Shaping a minibinder against dephospho-CoA kinase

The site considered here, on dephospho-CoA kinase from Zetaproteobacteria, mixes nonpolar helical surfaces with arginines, carboxylates and polar loops. A binder must cover the former while compensating the latter for any water it displaces. All structures and binding outcomes described here come from calculation, not experiment.

The target sequence is: MNAPLRIGLTGGIGSGKSAVASMFEQQAVPVLDLDKKGHEIVSPGSSGLIKLVEVFGDSFLNSDDSLNRAALATHCFSDADETAKLNAIMHPMIWQAEEQWLQSQQAPYVVIEASVLLESGGAGRMDAVIAVLANEERRLKRVLARGDRDEKSFRAIVARQCSDDLRRSKATYLIENNGSLQELQEQVNTIHRQIIERISPISVE

The starting binder, 68 residues forming two helices joined by a loop, is: MKSRIEQLEEELAKLEEVLQAYEEFAGAAEVKDPDQTEEELEEFLDRHSRAFRRSEEVKRELEELRRQ

Computed backbone of the complex, before any changes:
Amino acid sequence: MNAPLRIGLTGGIGSGKSAVASMFEQQAVPVLDLDKKGHEIVSPGSSGLIKLVEVFGDSFLNSDDSLNRAALATHCFSDADETAKLNAIMHPMIWQAEEQWLQSQQAPYVVIEASVLLESGGAGRMDAVIAVLANEERRLKRVLARGDRDEKSFRAIVARQCSDDLRRSKATYLIENNGSLQELQEQVNTIHRQIIERISPISVE
Amino acid sequence: MKSRIEQLEEELAKLEEVLQAYEEFAGAAEVKDPDQTEEELEEFLDRHSRAFRRSEEVKRELEELRRQ
């Protein structure tokens, strides 16, 4: 039995990436959310957080003993030795979790959802990449409706994430999320069929 | 004295370390940590954005030099 293809799923804040991921799950496609996995690995009580505190001390903990991820990362980014220490702890845990999850899957392909897949270089480990695109006005409306971030934070994130032009140039498949939920579902269905046909020997004949 | 290609390869390796660390913590932009400040978010995003842009520049220059 061949290992499943790894299909990266990415998109900017407010693009609707998670809705697309859910639509793939409805097609019985396994989905791994790397952003959530990374957070779980350093959650309070985890072996990851214990190791980080042993190396970096507790000054990067929030009032509730959770990790201030942005503060620790920013500290490390200013110093190559600190970055190397951080990666020596984090990379094996995330990579092992991803590989263990993949080994448990018996599907022809899986979706690996990651918000900065292109910006991080993570696309290189994927067999294909789906990028979810939406105009900035719609993205802002979705973010505000969810209450996750205010407009100022949204604009700060958008200014620093990769552009939709870059996503268009690097992705294998594009999903445009500017219309109805039905139109979104049809694009997911089309891409699902295209991926299945790519894998099936009968389709190649 | 290191060649230009060797200097750029060394720089790219360091940039890739930063990009890898950012990928590991990418969720900090999506899910707010309890005590996260606006300034912390912006610095985190700025560091990544600069590293990514520079890595793309370095890759382009390496490609051009290797063609020569």

Substitutions always refer to the binder, and each variant is made from, and compared with, the best design so far.

1. This variant combines E to D at position 23 and A to S at position 29, in the first helix, with D to E at position 35, in the loop. The original residues engage, respectively, target S120 and R125, R149, and N62 and S63. The result is a large predicted loss. No reliable binding geometry emerges, and the three effects cannot be separated.

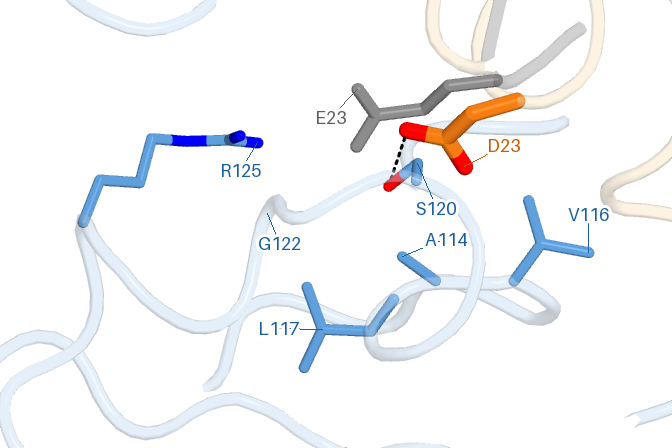
E to D at position 23 near target S120 and R125, with the old side chain gray, the new orange and target residues blue. In every panel, a dashed line is a polar contact in that particular model; the text counts only contacts that most of the models share.

2. D to L at position 35 replaces an aspartate that touches target N62 and hydrogen-bonds to target S63. The calculation disfavors it. The complex cannot be placed with confidence, but leucine's inability to form side-chain hydrogen bonds is a plausible cause.

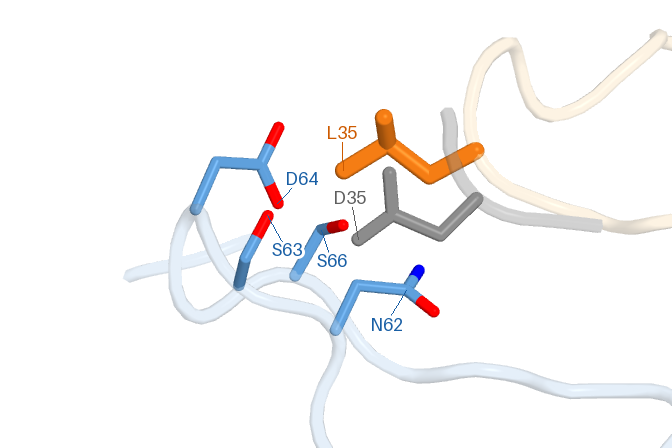
D to L at position 35, with target N62, S63 and D64.

3. E to Y at position 23, A to D at position 28 and F to H at position 52 alter both helices. The old residues meet, respectively, target S120 and R125, R69 and R149, and E119 and L166. This is a far poorer predicted binder. Its placement is uncertain, and no single substitution can be blamed.

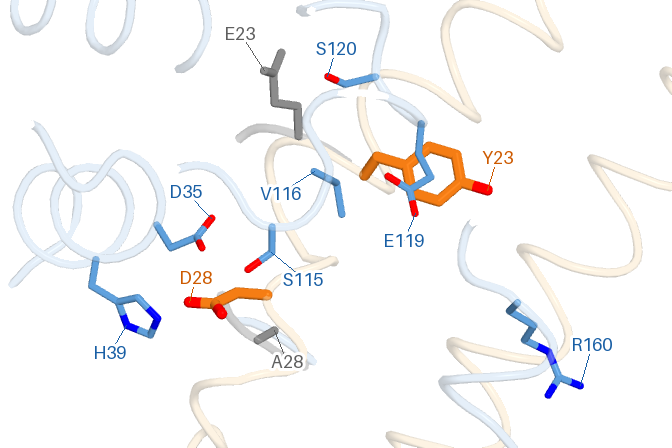
E to Y at position 23 and A to D at position 28, with target D35, V116 and S120.

4. E to Y at position 24 changes a first-helix glutamate that lies against target M90 and I94 and hydrogen-bonds to the backbone of target H91. A predicted gain follows, making this the best design so far. Tyrosine keeps both nonpolar neighbors while touching and hydrogen-bonding to the histidine. Its ring probably suits this hydrophobic patch better than a carboxylate, which is costly to bury.

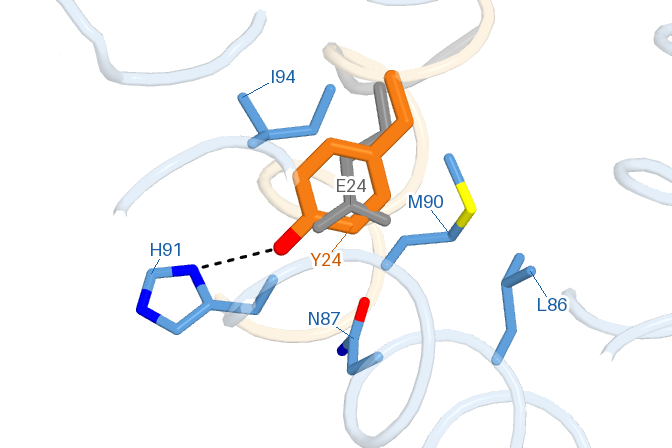
E to Y at position 24, with target M90, H91 and I94.

5. D to K at position 33 reverses the charge of a loop residue that forms a salt bridge with target R69 and hydrogen-bonds to its backbone. The change is expected to reduce affinity. Lysine finds no stable partner, and binder D35 loses its bonds to target S63, suggesting that the aspartate helps position the loop.

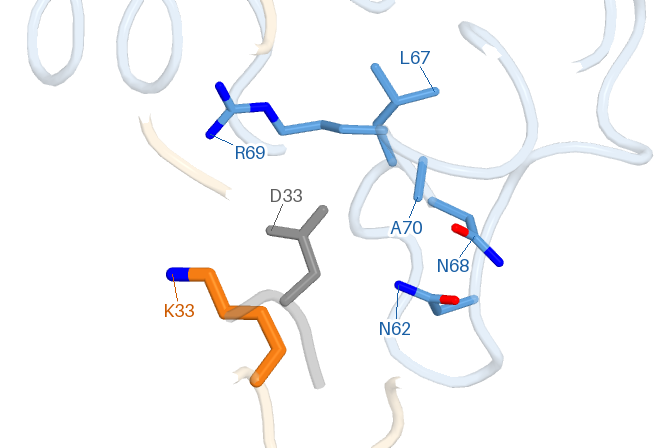
D to K at position 33, with target N68 and R69.

6. E to T at position 23 shortens a residue that touches target S120 and pairs with target R125. Predicted binding is essentially unchanged. Threonine rests against target V116 and S120, so the salt bridge appears dispensable, or replaceable by packing.

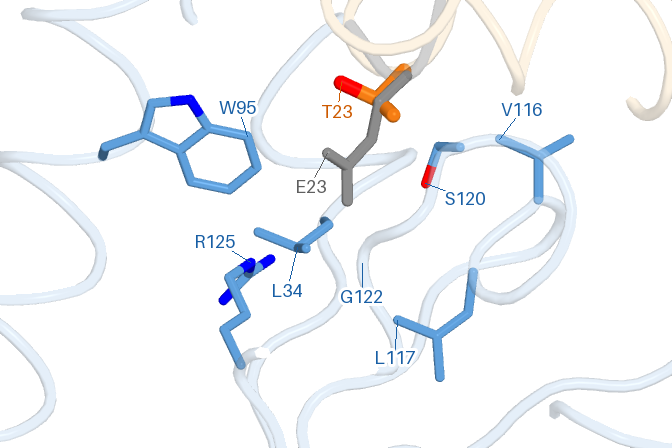
E to T at position 23, with target V116, S120 and R125.

7. V to I at position 18 enlarges a first-helix side chain resting on target F77. The calculation shows no clear preference. Isoleucine meets the same ring, and its extra carbon apparently adds little.

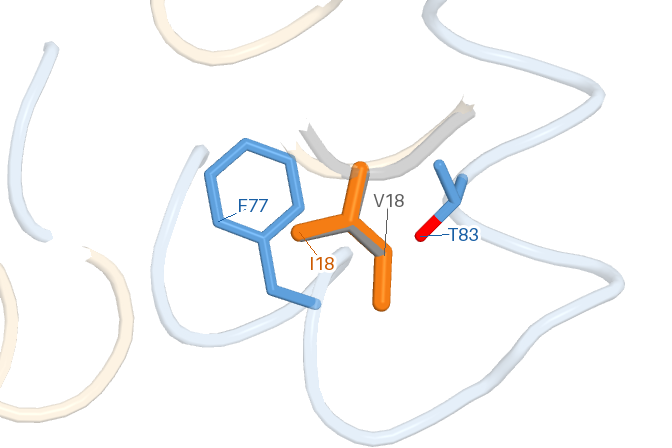
V to I at position 18, with target F77 and T83.

8. A to I at position 29 falls near the end of the first helix, where the backbone hydrogen-bonds to target R149. It is expected to enhance affinity and is carried forward. Isoleucine preserves that bond and reaches target I157, probably burying nonpolar surface that alanine leaves uncovered.

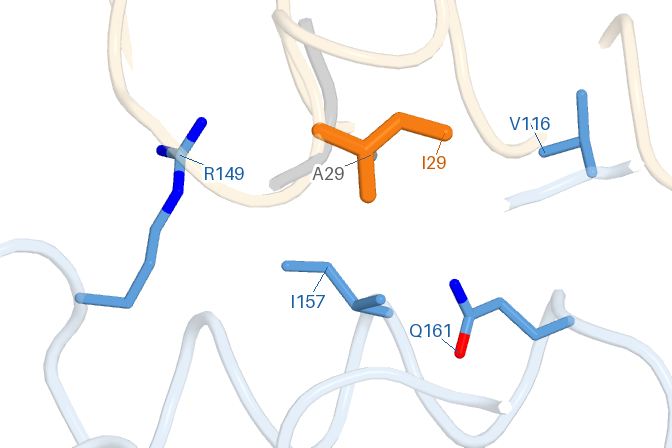
A to I at position 29, with target R149 and I157.

9. V to T at position 31 introduces a hydroxyl at a loop site that only grazes target R69, D148 and R149. Neither gain nor loss is predicted. Threonine is equally peripheral, which may explain the indifference.

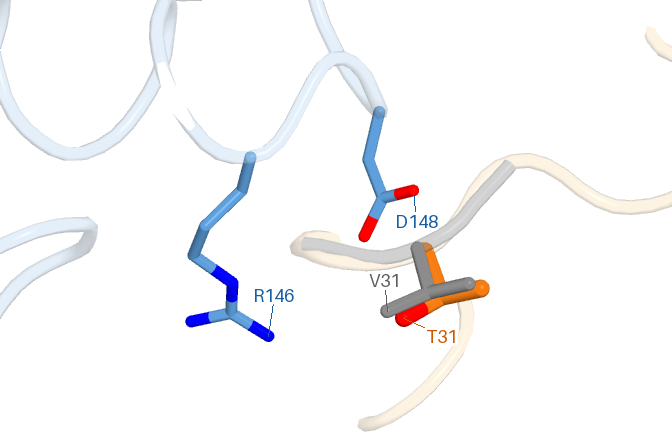
V to T at position 31, with target R146 and D148.

10. H to M at position 48 replaces a second-helix histidine lying against target V116 and E119. The variant is a better predicted binder and becomes the best design so far. Methionine has the same partners, so the contacts alone do not explain the gain, although a flexible, nonpolar chain may fit them more easily.

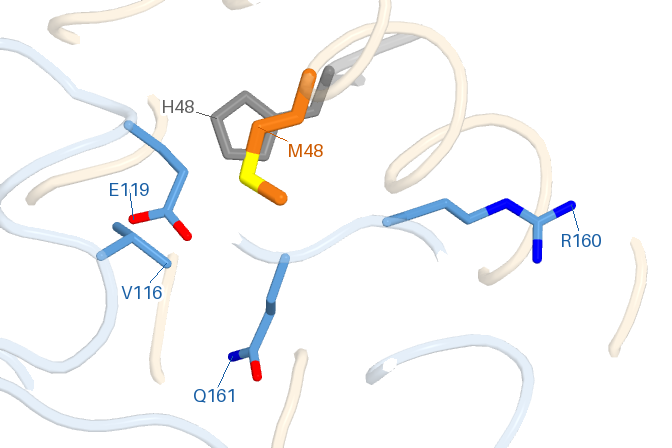
H to M at position 48, with target V116 and E119.

11. A to I at position 21 adds bulk where the first helix touches target F77. The predicted effect is neutral. Isoleucine instead meets target A73, T83 and L86, while binder E23 and Y24 lose contact with target L34 and L86, respectively. These exchanges may cancel.

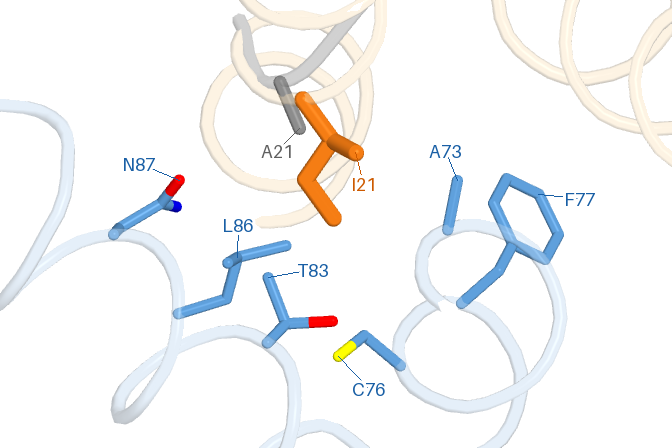
A to I at position 21, with target F77, T83 and L86.

12. Q to H at position 20 exchanges a first-helix amide that touches and hydrogen-bonds to target H91. Computed affinity stays about level. The new histidine only brushes target H91, W95 and S120, suggesting that the original bond contributes little.

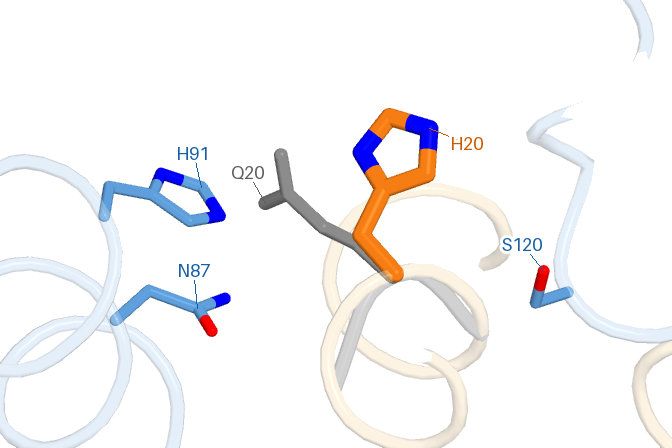
Q to H at position 20, with target N87, H91 and S120.

13. E to R at position 17, Q to L at position 20 and A to I at position 21 alter first-helix residues that contact target N87, H91 and F77, respectively. The calculation favors the combination, and all three are retained. R17 meets target N87 and H91, bonding to the latter through its own backbone; L20 covers target H91 and I94; and I21 lies among target F77, L86, N87, M90 and H91. A more continuous nonpolar face may be responsible. Isoleucine alone is neutral in variant 11, so the gain seems to require at least one of its companions.

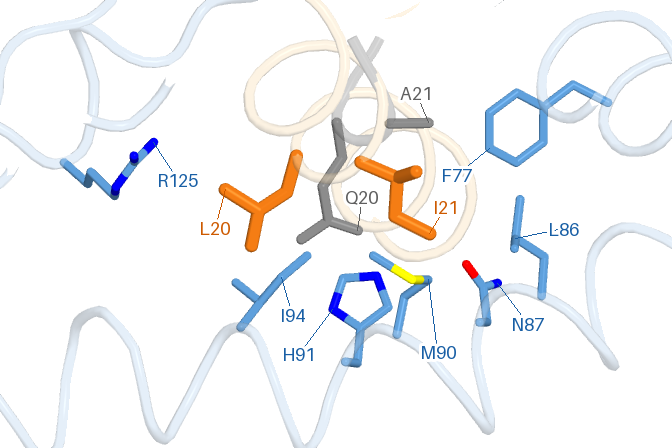
A to I at position 21 and Q to L at position 20, with target F77, M90, H91 and I94.

14. E to Q at position 23 neutralizes a residue that now touches target L34 and still pairs with target R125. No appreciable change is predicted. Glutamine hydrogen-bonds to target S120 and R125, again suggesting that a charge is unnecessary here.

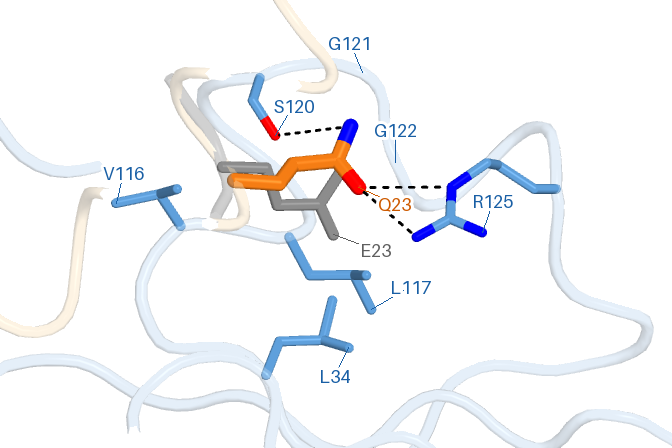
E to Q at position 23, with target L34, S120 and R125.

15. E to Q at position 40 modifies a second-helix residue hydrogen-bonded to target N68. The variant is a comparable predicted binder. The bond persists, presumably because an amide serves as well as a carboxylate.

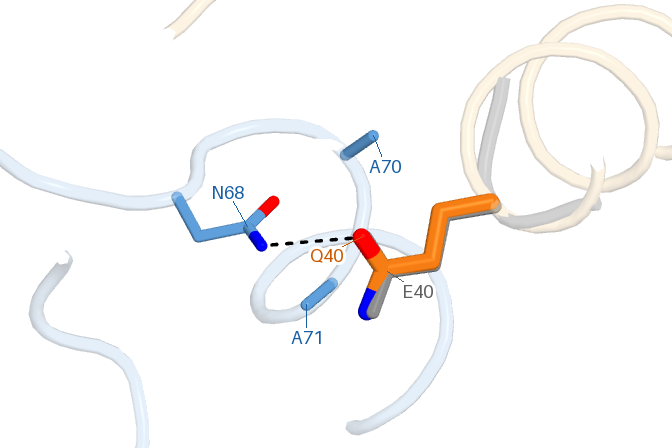
E to Q at position 40, with target N68, A70 and A71.

16. Y to V at position 24 replaces a ring that now contacts target L34, G38 and I94 and hydrogen-bonds to target E98. The outcome is a predicted loss. Valine touches target M90 and I94 but gives up the other partners, implying that reach and perhaps the hydroxyl matter beyond hydrophobicity alone.

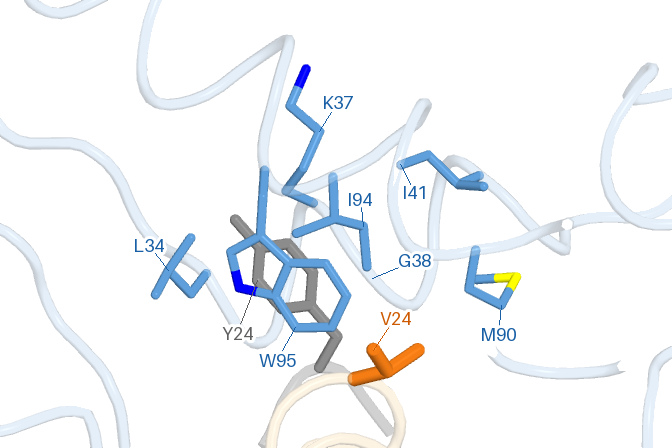
Y to V at position 24, with target L34, G38, M90 and I94.

17. E to D at position 42 shortens a second-helix residue that lies along target A156 and R160, forming a salt bridge with the latter. Expected affinity is much the same. Aspartate keeps the bridge and binder L45 takes up the contact with target A156, which may compensate.

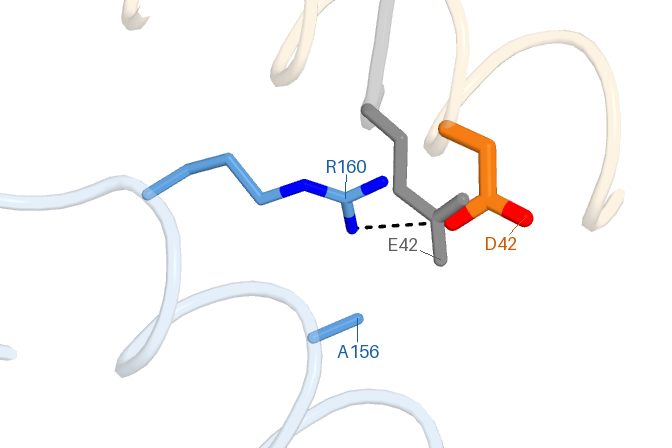
E to D at position 42, with target A156 and R160.

18. This variant joins I to G at position 21, Y to D at position 24 and D to S at position 46. I21 occupies the patch around target F77 and M90, Y24 spans target L34, G38, I94 and E98, and D46, in the second helix, pairs with target R160. Together the changes are expected to reduce affinity. Glycine and serine make only marginal contact, while aspartate bonds to target H91 beside the nonpolar target M90 and I94. Lost packing, a partly buried charge and the missing salt bridge could each contribute.

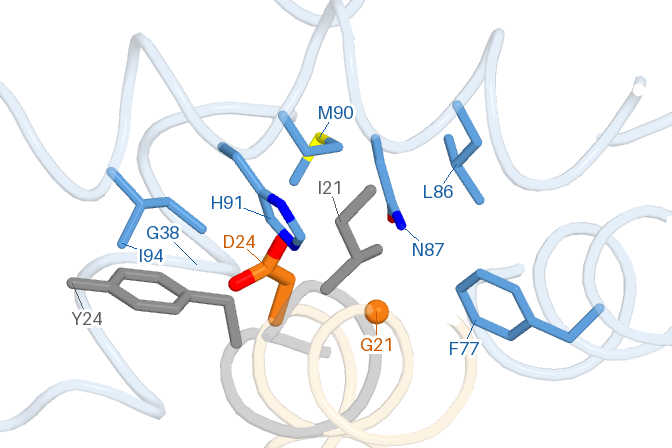
Y to D at position 24 and I to G at position 21, with target F77, M90, H91 and I94.

The best design overall is variant 13, a far better predicted binder than the start. Its new residues are R17, L20, I21, Y24, I29 and M48, and its sequence is: MKSRIEQLEEELAKLERVLLIYEYFAGAIEVKDPDQTEEELEEFLDRMSRAFRRSEEVKRELEELRRQ

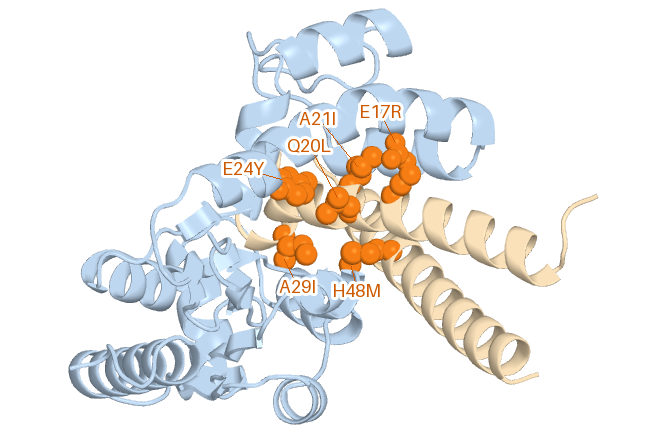
The final complex, with the target pale blue, the binder pale orange and side chains that differ from the start as orange spheres.

Against this target, the predictions favor a first helix that presents substantial nonpolar side chains to target F77, M90, H91 and I94. Binder L20, I21, Y24 and F25 form this face, with R17 at its edge. The clearest evidence is for tyrosine at position 24, since R17, L20 and I21 are supported only as a group and F25 is never varied. The calculation also prefers isoleucine at position 29, against target I157, and methionine at position 48, against target V116.

In the loop, the predictions favor keeping aspartates at positions 33 and 35, facing target R69 and S63. Acidic residues at positions 42 and 46 pair with target R160, though the need for their charge is not tested in isolation, while positions 23 and 40 tolerate neutral polar side chains. The choices to avoid, by these predictions, are lysine at position 33, leucine at position 35 and a small side chain at position 24.